The target was 8-oxo-dGTP diphosphatase from Bacillales.

Target sequence: MTNANEIKVAVKGIILFEGKLLIVQRDHDDEIGGGTWECVGGEVEFGEALEAALVREIKEEVGIDATVLNVLYATTFKAFATRQVVILAYLCRAVDGKIVLSKEHIAYHWSTKEEARLLLAPEIISDFEKNHVFSLKEWH

Starting minibinder sequence: SEDERFKRIRKRLEELFKKNPEYEEAYYKARNSVDLRLELFKAIEKGDKEAIKKIVKELKALV

Predicted complex (target, then binder):
Amino acid sequence: MTNANEIKVAVKGIILFEGKLLIVQRDHDDEIGGGTWECVGGEVEFGEALEAALVREIKEEVGIDATVLNVLYATTFKAFATRQVVILAYLCRAVDGKIVLSKEHIAYHWSTKEEARLLLAPEIISDFEKNHVFSLKEWH
Amino acid sequence: SEDERFKRIRKRLEELFKKNPEYEEAYYKARNSVDLRLELFKAIEKGDKEAIKKIVKELKALV
């Protein structure tokens, strides 16, 4: 007996500090998107509130505290033939900019808009364009 | 205009990788390479072939 298709929910942080966006580089050994740049986040666990999941993921992955503000957009993609991921992207404000990476990521960058337009994975750039993320006034 | 500039740079990068698949491998596998990636985009925008080769060599060393 094989399992049916599944839908997972992930939360992502559009995390700003002093006018810069935090982006992280996936480990290049990662099955999906290795070596690409993305926003911090991860899967929501059963029973977990969305904001709590994002606060947890931010602390786990980059070692900072952040205030989760409002959702900016939702998007979706198929990670595997049998797994769809729904992403909820939230505006966040970091308490400070001192990053301590977990082993899941190999680099980080506090990015200007110009830098992000060049560094982020193309799919993320497209989502940011569709949803006017590049128009955020707090991001320089 | 700025959106068009970035689209041109990304298109040129895609063309570079199509012609030179080993450059793409180095680009995505190089660790701690943000500054080199940004320099590569500047070199691509300028059409500076010698700078592109130098930057890719540096990226390969960080794989």

All structures and outcomes reported here were computed predictions, and none was measured in an experiment.

In round 1, the replacement F6Y in helix 1 of the binder left predicted binding essentially unchanged. The starting design could not be placed reliably on the target, whereas the variant was modelled with Y6 against target R117 and L118. This contact brought no clear advantage, and the starting sequence remained the working design.

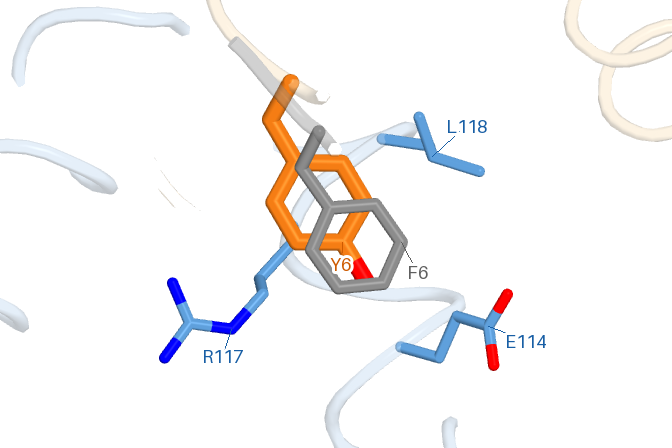
F6Y is shown with target E114, R117 and L118; in the close-ups, the old side chain is gray, the new one orange and target residues blue. Only one of the repeated predictions is pictured each time, with dashes for its possible hydrogen bonds; the text follows the consensus of the predictions, so the two can differ.

Round 2 combined F6D with Y28K in helix 2, and the pair was predicted to impair binding. Both replacements exchanged an aromatic ring for a charged group. Neither design had a dependable pose, so contacts could not explain the decline, and the pair was dropped.

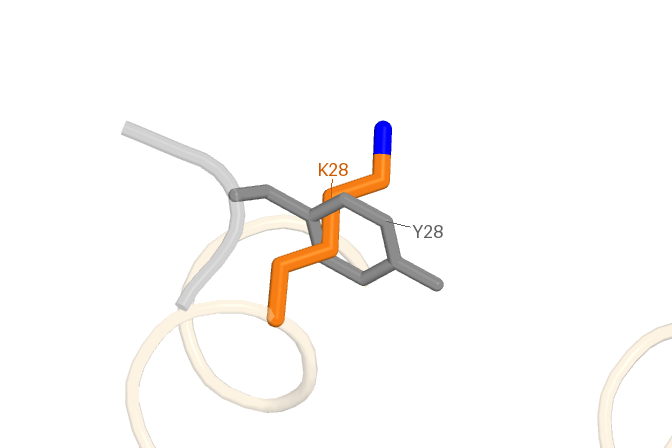
Y28K is shown with the old binder laid onto the new pose.

In round 3, R10K in helix 1 and F41R in helix 3 together gave a poorer predicted binder. The first conserved a positive charge, while the second put one in place of a hydrophobic ring. The binding mode stayed uncertain, neither replacement could be singled out, and both were discarded.

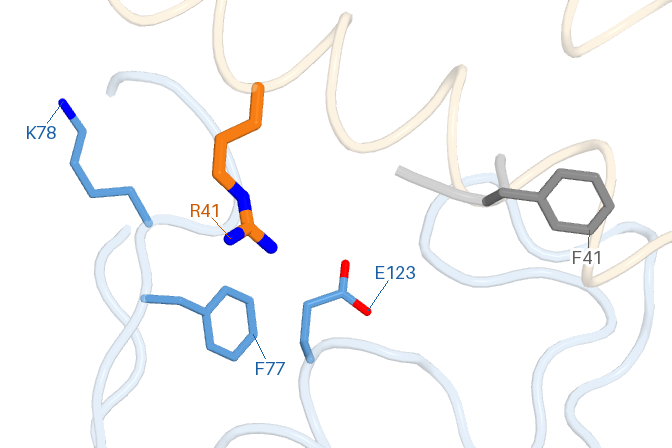
F41R is shown with target F77, K78 and E123, with the old binder laid onto the new pose.

K29S in helix 2, tried in round 4, was computed to be neutral. The original lysine had no reliable position relative to the target, and the serine rested against target loop residue H28 without evident benefit. The starting sequence was kept.

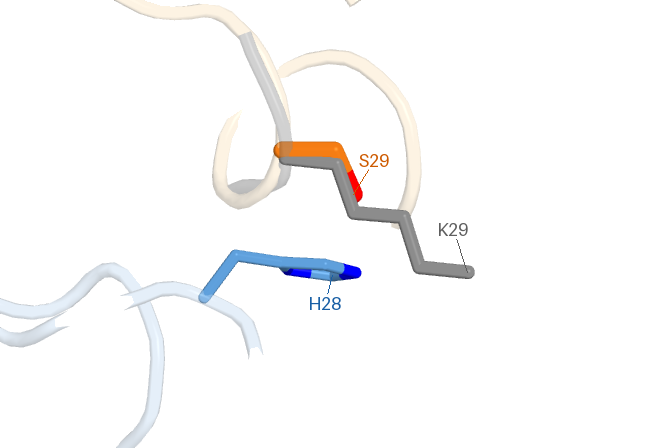
K29S is shown beside target H28.

Round 5 paired F6Y with R37Q in helix 3 and was predicted to boost binding greatly. Where there had been no settled pose, binder Y6 now lay against E114, R117 and L118 on a target helix. Binder Q37 formed hydrogen bonds to the target strand residues Q25 and W37 and also packed against that tryptophan. Since F6Y alone had been neutral, the gain appeared to require R37Q, although the tyrosine may have contributed in combination. A neutral amide that both donates and accepts hydrogen bonds plausibly suited this site better than a long, charged arginine. The double variant became the working design.

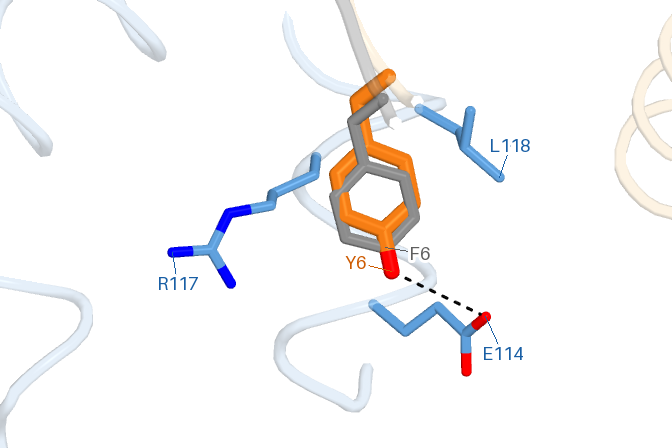
F6Y is shown with target E114, R117 and L118.

In round 6, F41G was expected to hurt severely. The phenylalanine in helix 3 had covered target L118 and L119, while glycine only grazed L118. The surrounding interface shifted as well: hydrogen bonds from binder N32 to target I106 and from binder Q37 to target Q25 disappeared, and new ones joined binder Y27 to the target L118 backbone and the binder Y28 backbone to target Q25. The likeliest cost was the loss of hydrophobic packing over the two leucines, perhaps compounded by glycine loosening the helix. F41 was retained.

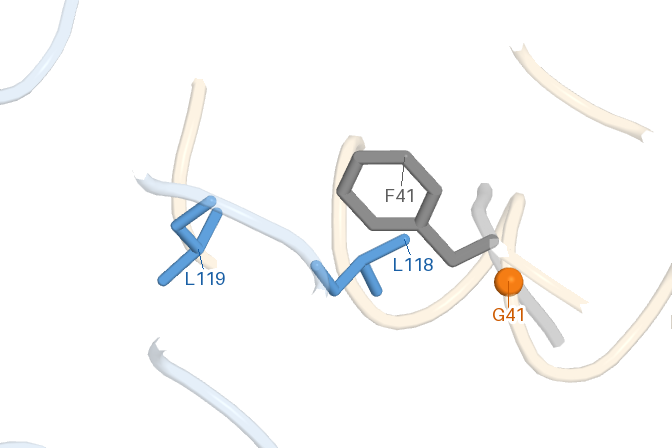
F41G is shown with target L118 and L119.

K29H made no appreciable difference to predicted binding in round 7. Histidine leaned on target H28 just as lysine had, suggesting that this contact depended little on side-chain identity. The working design kept its lysine.

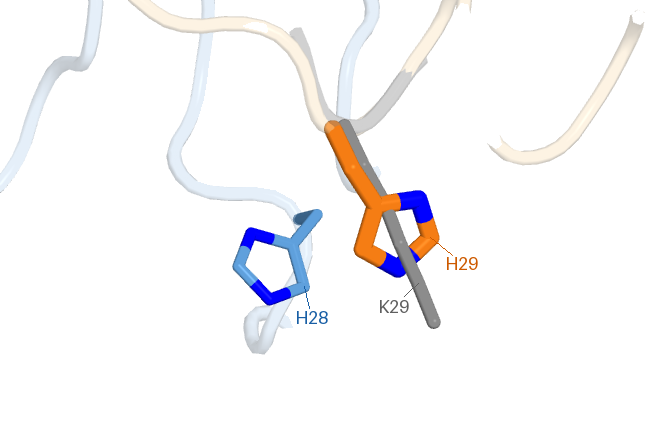
K29H is shown next to target H28.

Round 8 introduced Y27T in helix 2, which was computed to be strongly unfavorable. The tyrosine had made only glancing contact with target Q25 and L119, and threonine preserved that with Q25 alone. So small a difference did not account for the result. The ring may have supported the binder's own fold, or the β-branched threonine may have fitted the helix poorly. Y27 stayed in place.

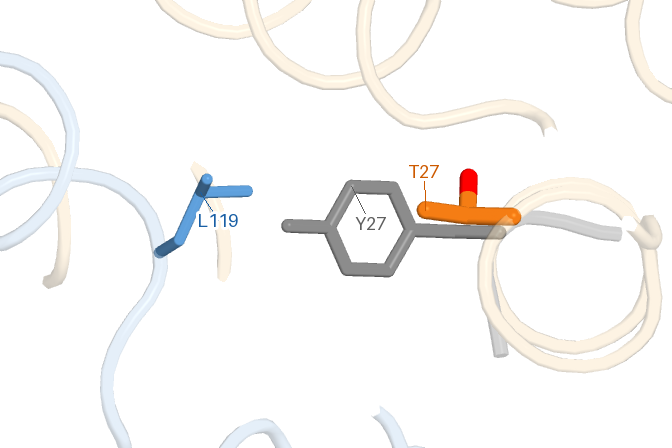
Y27T is shown near target L119.

In round 9, A30L yielded a much poorer predicted binder and was rejected. The alanine, in the loop between helices 2 and 3, had lightly brushed target Q25 and I106, and with leucine the binder no longer adopted a well-defined pose. One possible reading was that the loop needed a small residue here to hold its shape near the target.

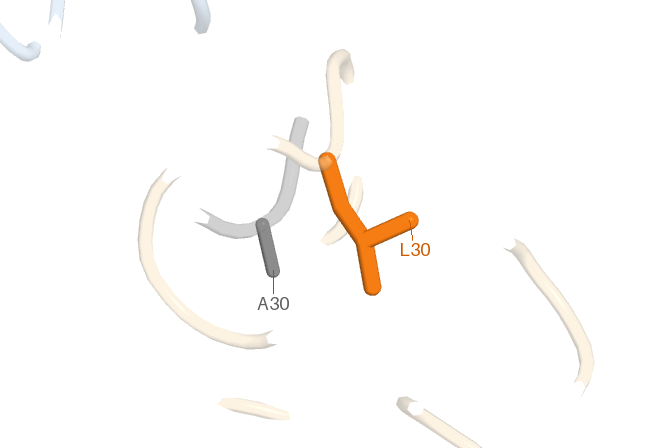
A30L is shown in close-up on the binder.

Round 10 joined R31V in the same loop with L38F in helix 3, a combination predicted to diminish binding sharply. Valine kept only a trace of the arginine's packing against target I106. Phenylalanine maintained the leucine's contacts with target E115 and L119 and reached H109 too, but neighboring binder Q37 stopped packing against target W37. The larger ring may have displaced helix 3, although the two replacements could not be separated. Neither was carried forward.

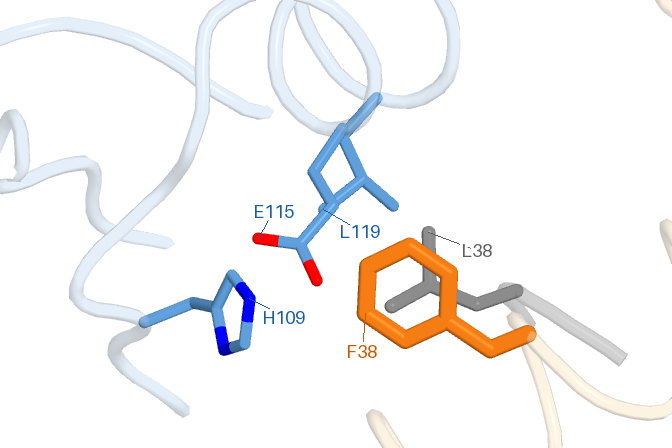
L38F is shown with target H109, E115 and L119.

R31P, in round 11, left predicted binding about where it was. Proline made no persistent target contact, so the arginine's packing against target I106 was lost. The backbone hydrogen bond between binder N32 and target I106 also went, as did the bond from binder Q37 to target Q25 and its packing against target W37. These interactions therefore seemed dispensable, at least in this variant. The working design was unchanged.

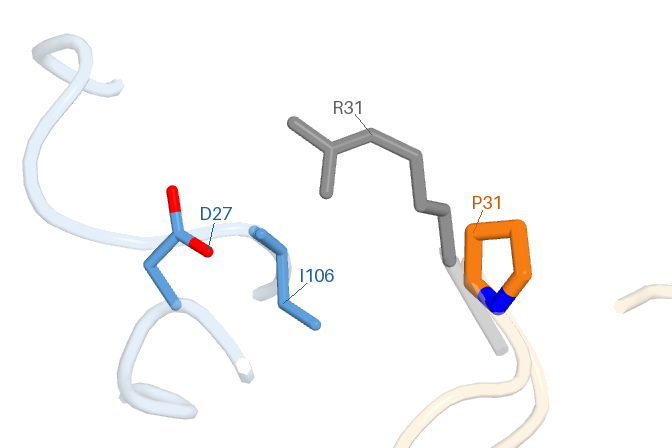
R31P is shown with target D27 and I106.

In round 12, L38H was predicted to impair binding severely. The leucine had nestled against target E115 and L119, whereas the histidine variant could not be positioned with confidence. A flat, polar ring was probably a poor substitute for an aliphatic side chain beside the target leucine. Because it came alone, this replacement implicated position 38 directly, and L38 was kept.

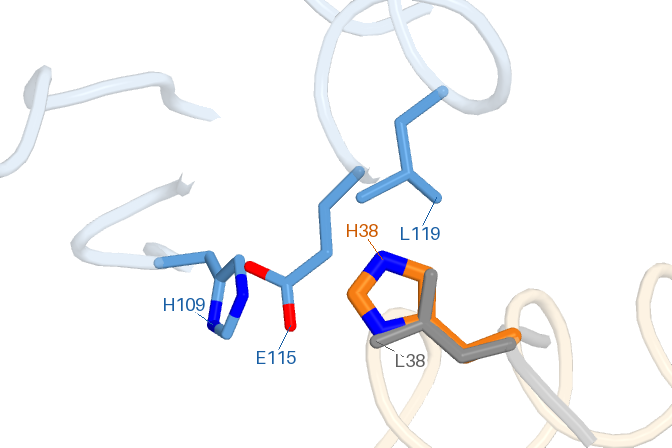
L38H is shown with target H109, E115 and L119, with the variant laid onto the earlier design's pose.

Round 13 tested R31F, which was expected neither to help nor to hurt. Phenylalanine took over the arginine's packing against target I106. Taken with the proline result, this suggested that position 31 needed no positive charge and gained nothing from a more hydrophobic contact. The replacement was not adopted.

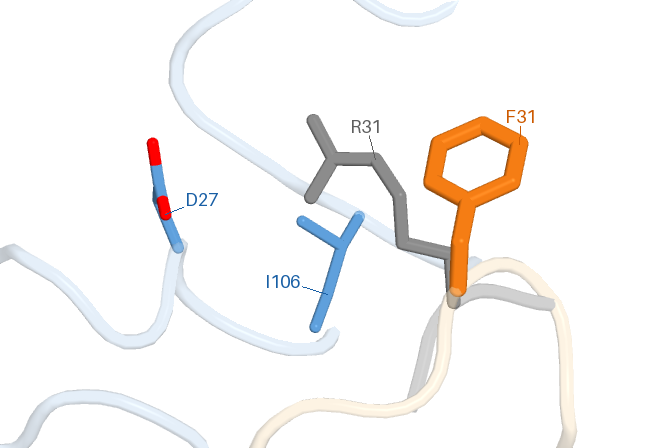
R31F is shown alongside target D27 and I106.

Q37Y was computed to be highly unfavorable in round 14. Tyrosine preserved the hydrogen bond to target Q25 and the packing against target W37, but lost the glutamine's hydrogen bond to that tryptophan. It also reached target L119, which binder L38 ceased to pack against. New contacts from binder Y28 to target T36 and from binder R31 to target H28 did not compensate. The bulky ring may have both removed a useful polar interaction and crowded out its neighbor, so glutamine remained.

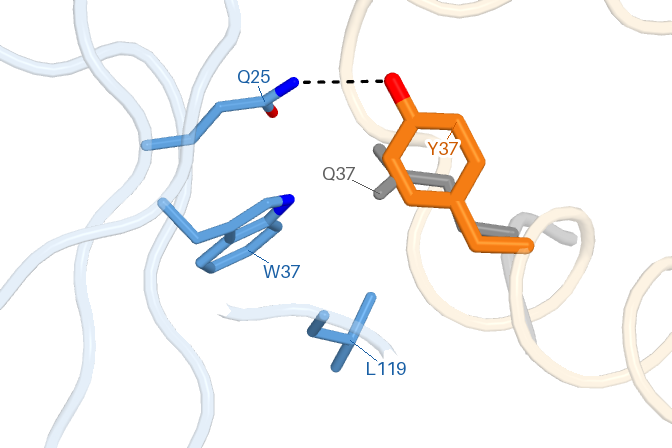
Q37Y is shown with target Q25, W37 and L119.

In round 15, Y28N together with L38Y produced a far poorer predicted binder. Binder Y28 had lain against target G35, and binder L38 against target E115 and L119, but the variant had no reliable binding mode. The result matched those of the other variants carrying a ring at position 38. Removing the aromatic surface from the target glycine could also have contributed, and both replacements were set aside.

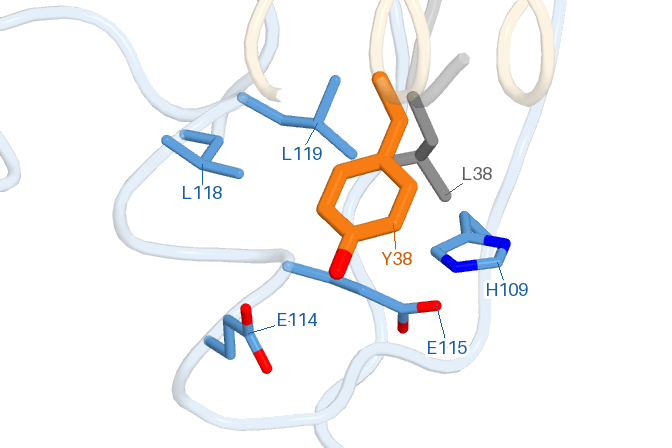
L38Y is shown with target H109, E114, E115, L118 and L119.

Round 16 made the replacement V56A in helix 4, and it was predicted to improve binding. Neither valine nor alanine made lasting contact with the target, so the interface offered no direct explanation. Alanine favors helices more than valine does and may have steadied the fold or adjusted the packing between helices. V56A was added to the working design.

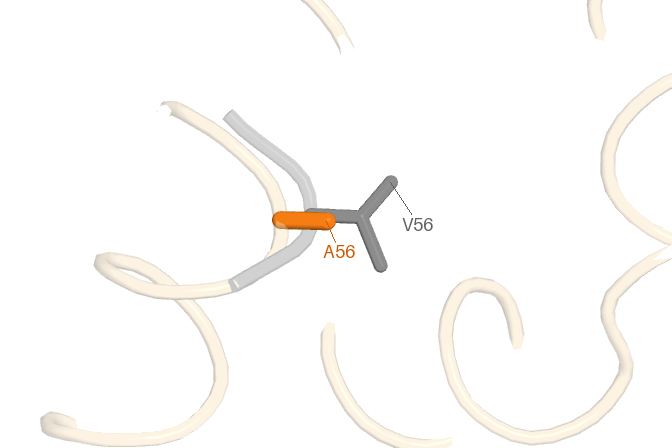
V56A is shown in close-up on the binder.

In round 17, S33A in the loop before helix 3 was computed to be favorable. The serine had been in marginal contact with target A107, and alanine had no consistent target partner. Elsewhere, binder D3 gained a salt bridge to target R117, while binder Q37 lost its hydrogen bond to target Q25. The benefit may thus have been indirect, arising from a small shift in how the binder sat. S33A was carried forward.

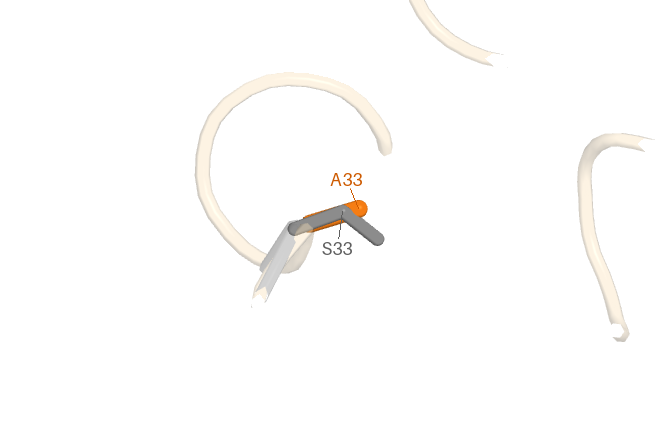
S33A is shown in close-up on the binder.

Round 18 applied K29S to the updated working design, with no notable effect on predicted binding. Serine and lysine both rested against target H28, in line with the earlier tolerance at this position, and lysine was retained.

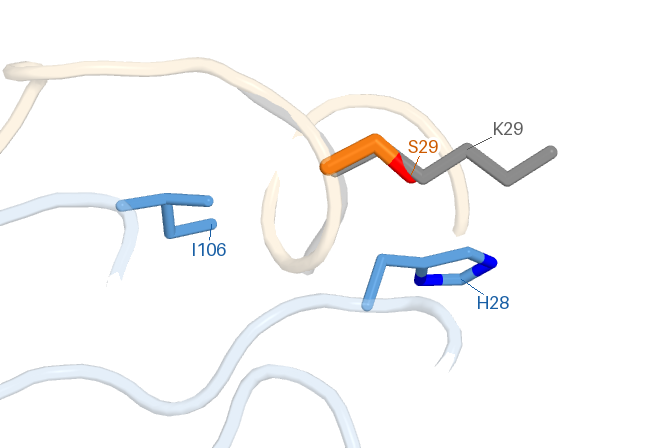
K29S is shown with target H28 and I106.

The best design overall was the one from round 17, carrying F6Y, S33A, R37Q and V56A. It was a far better predicted binder than the starting design, and its interface was modelled with confidence.

Final sequence: SEDERYKRIRKRLEELFKKNPEYEEAYYKARNAVDLQLELFKAIEKGDKEAIKKIAKELKALV

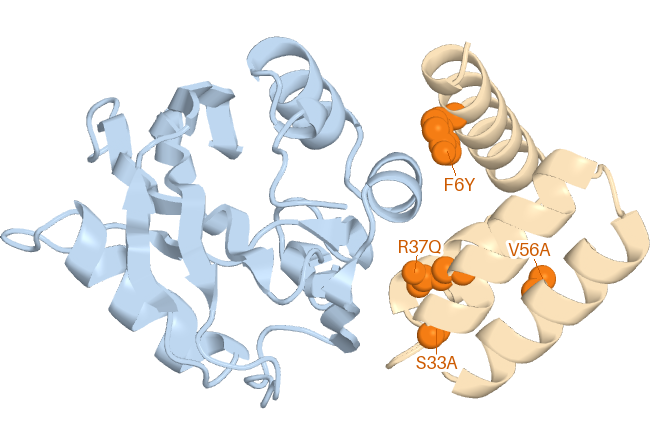
The whole final complex is shown with the target in pale blue, the binder in pale orange and the side chains that differ from the start as orange spheres.

Taken together, the predictions favored a binder that covered target L118 and L119 with well-fitted hydrophobic side chains. Helix 3 supplied most of these: an aromatic F41 over both leucines, an aliphatic L38 against target E115 and L119, and V34, which was never varied, against target W37, H109 and L119. Beside them, binder position 37 favored glutamine over arginine or tyrosine. Its hydrogen bond to target W37 persisted in the final design, whereas the one to target Q25 appeared expendable.

Helix 1 extended the modelled interface, with binder Y6 against target E114, R117 and L118 and binder I9 against target L118. Complementary charges bordered this patch, pairing binder D3 with target R117 and binder R5 with target E114, although D3 also lay near the like-charged target E129. Binder R10 formed a hydrogen bond to the target R117 backbone and touched target I125. Farther along the chain, binder Y28 covered target G35, and binder N32 paired with target I106 through their backbones. The individual value of these contacts was not established.

The predictions also favored keeping binder Y27 and having alanine at positions 30, 33 and 56, despite little or no target contact there, while positions 29 and 31 tolerated quite different side chains. They argued against stripping the ring from position 41 or 27, enlarging position 30, placing a long charged or bulky side chain at position 37, or exchanging the leucine at position 38 for a ring.